Antibody variants against UPF0102 protein B0I18_103170

The target is UPF0102 protein B0I18_103170, from Bacteroidota.

Target sequence: MSKHNELGKNGEILACQFLINKGHTIIATNYRSGHREIDIISLDGAILVFSEIKARSGYQFGFPEEAVHYRKQQHLKEAAMAYLEANDSEQPIRFDVIAILIKAGKAAEIVHFEDAFY

Starting antibody Fv, with VH and VL each numbered sequentially: VH: EVQLVESGGGLVQPGGSLRLSCAASGFTFDDHTDNWVRQAPGKGLEWVGEIKSKANGYTTHYAESVKGRFTISRDDSKNSLYLQMNSLKTEDTAVYYCARKSQPITEDGRVVSGPFPWGQGTTVTVSS VL: DIVMTQTPLSLSVTPGQPASISCKSSQSNLSNILSFFLNWVLQKPGQSPQRLIYEGSKRDSGVPDRFSGSGSGTDFTLKISRVEAEDVGVYYCMQSLVPLTFGQGTKLEIK

Structure prediction before any mutation:
Amino acid sequence: MSKHNELGKNGEILACQFLINKGHTIIATNYRSGHREIDIISLDGAILVFSEIKARSGYQFGFPEEAVHYRKQQHLKEAAMAYLEANDSEQPIRFDVIAILIKAGKAAEIVHFEDAFY
Amino acid sequence: EVQLVESGGGLVQPGGSLRLSCAASGFTFDDHTDNWVRQAPGKGLEWVGEIKSKANGYTTHYAESVKGRFTISRDDSKNSLYLQMNSLKTEDTAVYYCARKSQPITEDGRVVSGPFPWGQGTTVTVSS
Amino acid sequence: DIVMTQTPLSLSVTPGQPASISCKSSQSNLSNILSFFLNWVLQKPGQSPQRLIYEGSKRDSGVPDRFSGSGSGTDFTLKISRVEAEDVGVYYCMQSLVPLTFGQGTKLEIK
Repeated sequence: MSKHNELGKNGEILACQFLINKGHTIIATNYRSGHREIDIISLDGAILVFSEIKARSGYQFGFPEEAVHYRKQQHLKEAAMAYLEANDSEQPIRFDVIAILIKAGKAAEIVHFEDAFY
Repeated sequence: EVQLVESGGGLVQPGGSLRLSCAASGFTFDDHTDNWVRQAPGKGLEWVGEIKSKANGYTTHYAESVKGRFTISRDDSKNSLYLQMNSLKTEDTAVYYCARKSQPITEDGRVVSGPFPWGQGTTVTVSS
Repeated sequence: DIVMTQTPLSLSVTPGQPASISCKSSQSNLSNILSFFLNWVLQKPGQSPQRLIYEGSKRDSGVPDRFSGSGSGTDFTLKISRVEAEDVGVYYCMQSLVPLTFGQGTKLEIK
């Protein structure tokens, strides 16, 4: 498994644990609809939350930026709409970003940006 | 080589209190979640509660059956875990184990499952 | 809430024969990551629980290679290729993604 794929999987693990500890109910991880992906789908009370995970590792790199590139935002919105249609969901929705810095020998640093984009 | 030892169990009447301790030795990893797990006579394992690491704010969570009656604390300077049990009921009769979950990050940046030691258990009997 | 369902709840095995224990999670929506948090724990008679398998398939230190874990998604299996007398006890699957959750246990006995 490549280092890049390993980092993504580690980020998913940490983000799921983080959201559960915050009281979210995890609905799905790595949801796919065609070629579109959603890293995490969860419930925060009545709100259906679609989360993008941004993870980095290493001592020389800063914390991942909150911003999600516009093209990725559109792909995520499209995947979210596919999910809503497939499940006939009418719940309010939110798009979040979970930024994670992974360093050897230390607890992961996690920042949760709620309602990060529309 | 990594050891957890529970103490403080005993016989107590319903409505009474006990404080259990779990002393840890041989550990080098600080970022861990400590758990209390119990086993009633002839029954399976039942999670009681947890306390997160300092990095996670020492947040606690409890099984619904003990919420409001039991309190978990830890003292990292003594490498010790505690369970304060109040308003004890006969159904709290069990062997109580401490168990430590760690999730270290390796030098190449991988999140892995660390050691998961269990103590030998301490018996709590709640009866009239 | 995650429910872990084990089958069978009891096994009686002739020494030297294989044994297999199934564990199923109620949380199909977590299937992508559940194997990382899936553990097998053995409690021998009169002893405390001890972990055998972690991350679905990795043997803990000192565990004989006749024990193997497999599975993905929500379905996991513990296999013992050749059961020995020392393998007697109760086997639990346990998930550690959320607060620890245990299966009902499978009691292994020798015929």

All structures and effects on binding described here are computed, not measured.

What happens to predicted affinity when VH Glu107→Ala/Gly109→Val is introduced into the starting design, our first template? VH Glu107 only grazes target Ala104, while the backbone of VH Gly109 hydrogen-bonds to target Asn10. Predicted affinity falls sharply, and the template stays. The mutant cannot be placed reliably on the target. Valine may disturb a loop shape that glycine allows, but the two substitutions are not tested separately.

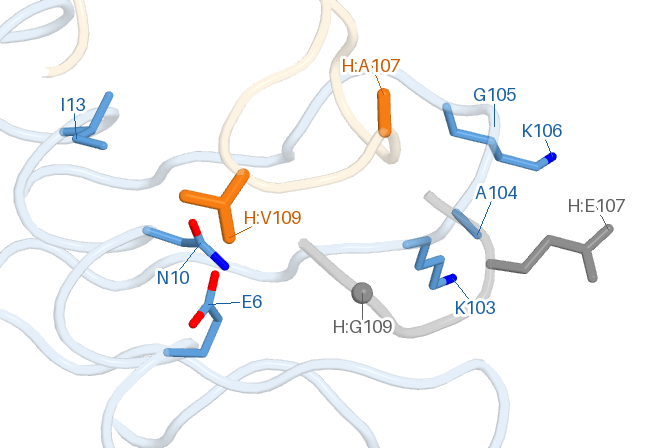
VH Glu107→Ala/Gly109→Val on the template's pose near target Asn10 and Ala104, with old side chains gray, new ones orange and target residues blue. Only one of the repeated predictions is pictured each time, with dashes for its possible hydrogen bonds; some don't hold up in repeat predictions, and the text doesn't count them.

Does VH Ile105→Thr/VL Val98→Gln make this antibody a weaker predicted binder? VH Ile105 rests against target Ile102, Lys103, Ala104 and Ala108 and shares a backbone hydrogen bond with target Gly105. VL Val98 touches target Ile20. No, it is predicted to be a much stronger one, and both substitutions enter the template.

VH Thr105 has no lasting contact, while VL Gln98 still meets target Ile20. The pose shifts: VH Asn56 reaches target Asn21, VH Pro104 settles on target Gln17, and VH Gln103 moves its hydrogen bond from target Gln17 to Asn21. VH Asp31 and VL Asn29 lose links to target Ala107 and Ile26, respectively. The gain may come from a better seat along the target helix.

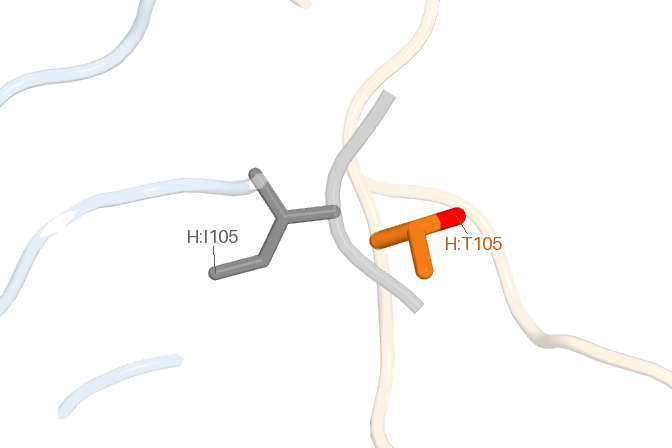
VH Ile105→Thr, with the earlier binder laid onto the mutant's pose and no target residue near enough to draw.

Does VH Pro104→Gln weaken the modelled interaction? This CDR-H3 proline lies against target Gln17. Yes, the modelled interaction weakens greatly, and proline is kept. No dependable pose emerges. The ring probably both supplies a compact contact and restrains the loop, which flexible glutamine would do poorly.

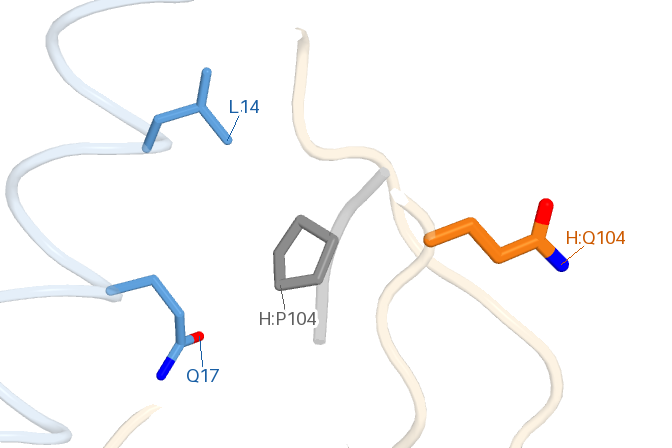
VH Pro104→Gln on the template's pose, beside target Leu14 and Gln17.

How does the VH Asn56→Asp/Val111→Glu mutant stack up against the template? VH Asn56 touches target Asn21, and VH Val111 sits against target Asn10 and Leu14. It is far behind in predicted binding and is set aside.

VH Asp56 adds a hydrogen bond to target Asn21, but VH Glu111 finds no stable partner. VH Thr106 gains contacts, while VH Gln103, Gly109 and Arg110 lose some. A carboxylate plausibly suits the surface of target Leu14 poorly, though either substitution could contribute.

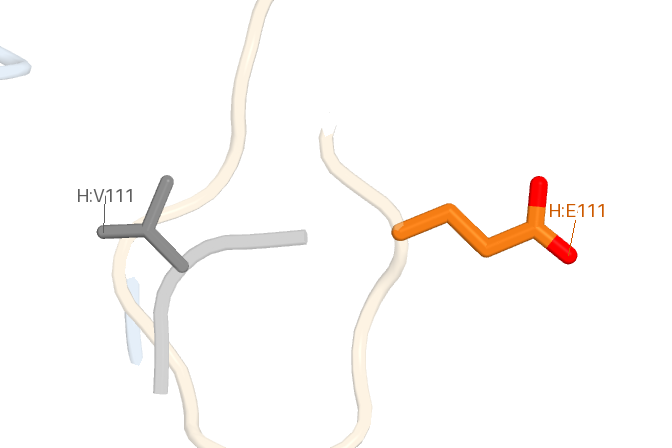
VH Val111→Glu, with the template laid onto the mutant's pose and no target residue within drawing range.

True or false: relative to the template, VL Asn32→Leu would favor binding? This CDR-L1 asparagine hydrogen-bonds to target Glu12 and Thr29. False; it is predicted to disfavor binding strongly, so the template stands. The mutant's placement is uncertain. A leucine side chain cannot form hydrogen bonds, which suggests that this spot needs a polar group.

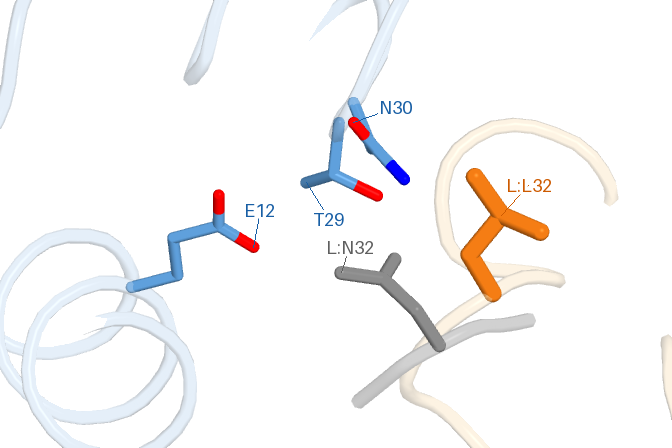
VL Asn32→Leu with target Glu12, Thr29 and Asn30.

What happens to computed affinity with VH Pro104→Asn/VL Leu97→Trp? The proline contacts target Gln17, and the CDR-L3 leucine leans on target Ile20. Computed affinity drops steeply, and neither substitution is kept. There is no trustworthy pose to inspect. Losing the proline again may be enough to explain the drop, although bulky tryptophan could also crowd the helix.

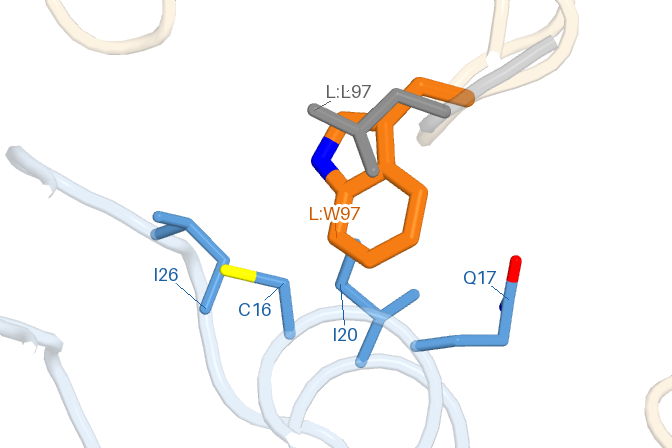
VL Leu97→Trp on the template's pose, near target Cys16, Gln17, Ile20 and Ile26.

Does VH Asn56→Lys make the antibody a weaker predicted binder? The asparagine, in CDR-H2, rests against target Asn21. Yes, it is predicted to be much weaker, and asparagine stays. No convincing complex forms, so contacts cannot explain the result. Lysine may simply be too long for the site, or its positive charge unwelcome.

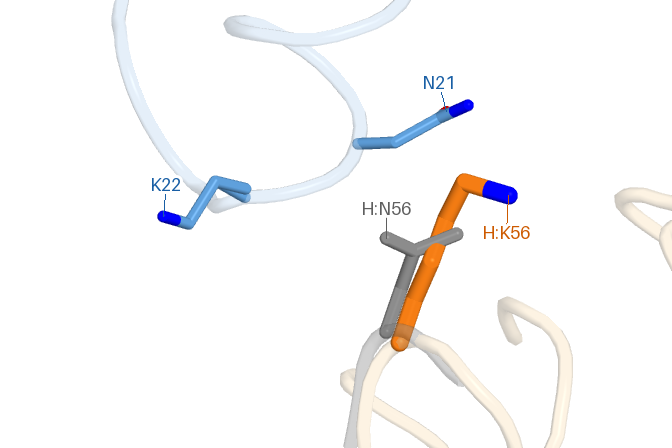
VH Asn56→Lys on the template's pose, beside target Asn21 and Lys22.

Does VL Asn32→Asp weaken the modelled interaction? The template's asparagine donates or accepts hydrogen bonds with target Glu12 and Thr29. No, the modelled interaction tightens, and this mutant becomes the template.

VL Asp32 keeps the bond to target Thr29 but brings a like charge close to target Glu12, and VH Arg110 loses its packing against target Glu6. These changes do not explain the gain. Taken with the leucine result, they suggest that a small polar side chain able to bond to target Thr29 suits this position.

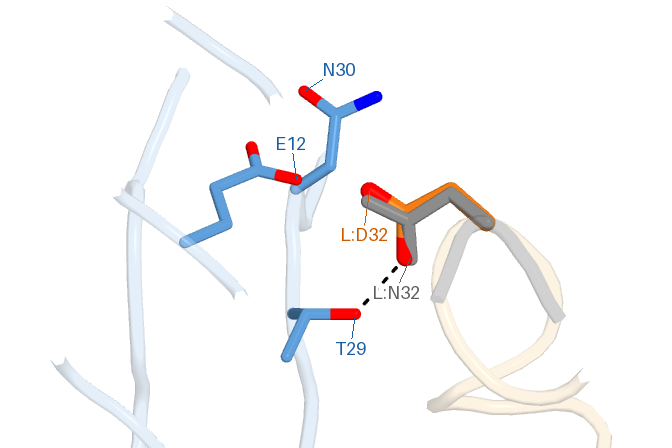
VL Asn32→Asp with target Glu12, Thr29 and Asn30.

How does VL Leu30→His compare with the template on binding? This CDR-L1 leucine lies across Ile26 and Ala28 in a target strand. The mutant is predicted to trail far behind, so leucine remains. Its pose is unresolved, but the more polar histidine ring is probably a poor match for these hydrophobic residues.

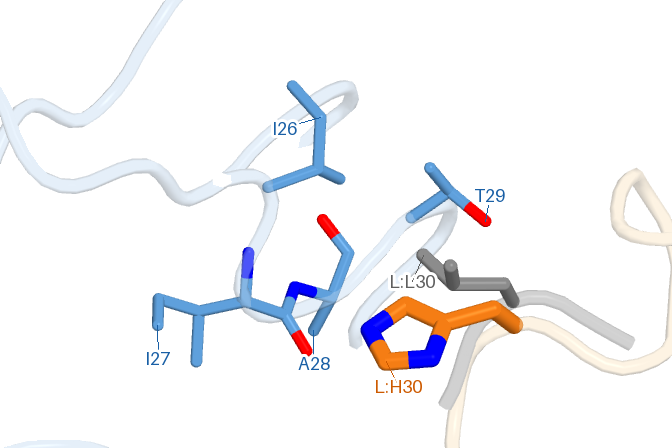
VL Leu30→His beside target Ile26, Ile27, Ala28 and Thr29.

True or false: VL Phe37→Met would improve on the template's binding? The phenylalanine, also in CDR-L1, covers Ile13 on the target helix. False; predicted binding is much poorer, and phenylalanine is retained. No reliable arrangement is found. Methionine is hydrophobic too, so the ring's breadth and rigidity seem to matter, either for the contact or for supporting the loop.

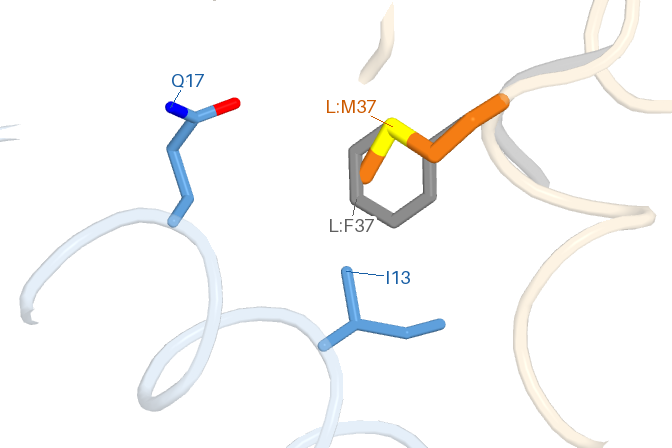
VL Phe37→Met on the template's pose, near target Ile13 and Gln17.

What happens to predicted affinity when VH Thr106→Val is introduced? This CDR-H3 threonine touches target Ile102 and hydrogen-bonds to the backbone of target Lys103 and Lys106. Predicted affinity rises, and valine joins the template.

VH Val106 nestles against target Ile102, Lys106 and Ala107. Elsewhere, VL Asn29 gains a backbone hydrogen bond to target Thr29, VL Gln98 packs against target Ile26, and VH Lys52 loses its hydrogen bond to target Asn21. Valine has nearly threonine's shape, so nonpolar packing appears to be worth more here than the hydroxyl's bonds.

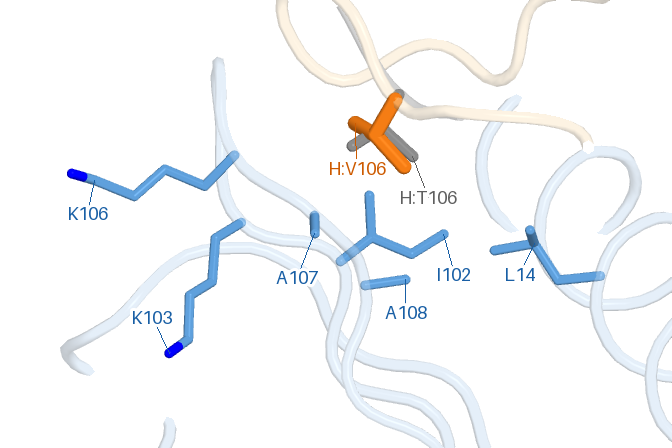
VH Thr106→Val among target Leu14, Ile102, Lys103, Lys106, Ala107 and Ala108.

Does VH Val106→Trp/VL Phe37→Leu make for a weaker predicted binder? The valine contacts target Ile102, Lys106 and Ala107, and the phenylalanine contacts target Ile13. Yes, it is predicted to be weaker, and the template is unchanged.

VH Trp106 reaches target Leu7 and Asn10 as well as Ile102 and Lys106, but VL Leu37 makes no consistent contact. VL Leu30 gains contact with target Thr29, while the salt bridge from VH Arg110 to target Glu6 disappears, along with backbone hydrogen bonds from VH Gly109 and VL Asn29. Tryptophan may displace its neighbors, leucine may be too short, or both.

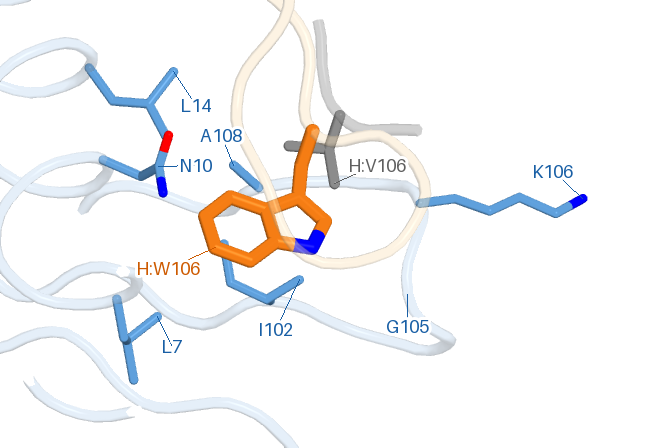
VH Val106→Trp with nearby target residues, including Leu7, Asn10, Ile102 and Lys106.

Does VH Thr105→Ile, which restores the starting residue, weaken the modelled interaction? The threonine has no regular partner on the target. No, the modelled interaction is essentially unaffected, and threonine stays. Isoleucine finds no partner either. This hints that the earlier paired gain owes more to VL Gln98, although that substitution is never tested alone and the template has since changed.

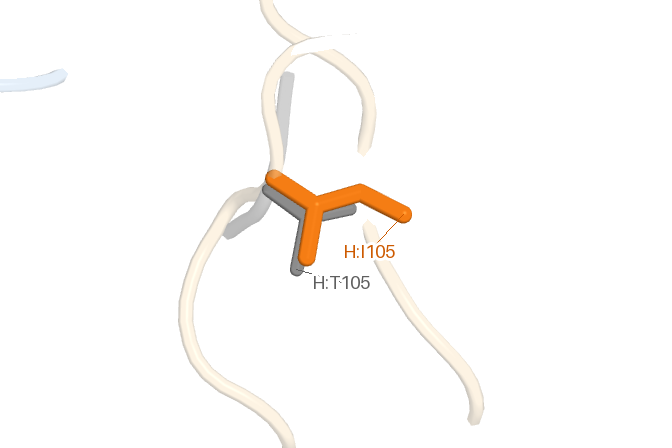
VH Thr105→Ile, with no target residue close enough to show.

How does VH Lys52→Leu/Gln103→Leu stack up against the template? VH Lys52, in CDR-H2, touches target Asn21, and VH Gln103, in CDR-H3, hydrogen-bonds to it. The two designs are roughly level in predicted binding, and the template is kept. VH Leu52 still meets target Asn21, while VH Leu103 lies against target Gln17. New packing may offset the lost hydrogen bond, or that bond may contribute little.

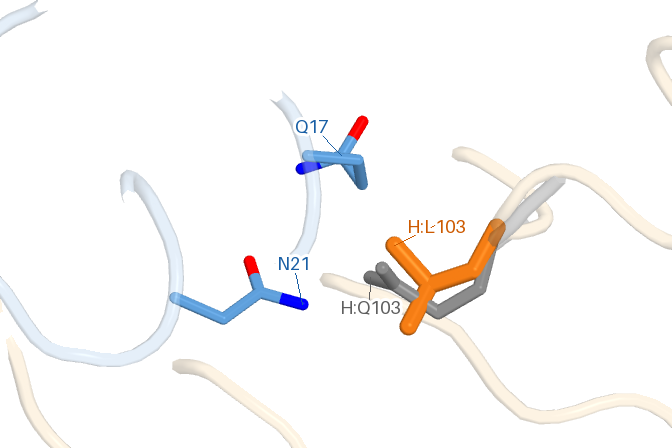
VH Gln103→Leu beside target Gln17 and Asn21.

The best design overall carries VH Ile105→Thr/Thr106→Val and VL Asn32→Asp/Val98→Gln. It is predicted to bind far better than the start, and its interface is modelled with confidence.

Final sequence: VH: EVQLVESGGGLVQPGGSLRLSCAASGFTFDDHTDNWVRQAPGKGLEWVGEIKSKANGYTTHYAESVKGRFTISRDDSKNSLYLQMNSLKTEDTAVYYCARKSQPTVEDGRVVSGPFPWGQGTTVTVSS VL: DIVMTQTPLSLSVTPGQPASISCKSSQSNLSDILSFFLNWVLQKPGQSPQRLIYEGSKRDSGVPDRFSGSGSGTDFTLKISRVEAEDVGVYYCMQSLQPLTFGQGTKLEIK

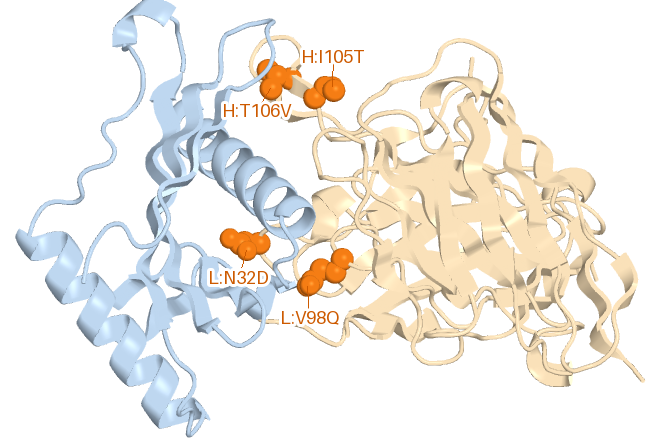
The final complex, with the target pale blue, the binder pale orange and side chains that differ from the start as orange spheres.

For this target, the predictions favor hydrophobic VL side chains over the helix and neighboring strand: VL Phe37 on target Ile13, joined by the untested VL Ile33 and Phe36, VL Leu30 on target Ile26 and Ala28, and VL Leu97 on target Ile20. Beside these, they favor polar groups, with VL Asp32 bonding to target Thr29 and probably VL Gln98, which in the final model bonds to the backbone of target Ile26.

In VH, they favor Pro104 against target Gln17, Asn56 against target Asn21, and a compact nonpolar Val106 against target Ile102. VH Gly109 and Val111, whose backbones bond to target Asn10, also look worth keeping, though that evidence comes from paired substitutions. VH positions 52, 103 and 105 appear more tolerant. The predictions argue against replacing VH Pro104 or the ring of VL Phe37, and against lysine at VH 56, histidine at VL 30 and leucine at VL 32.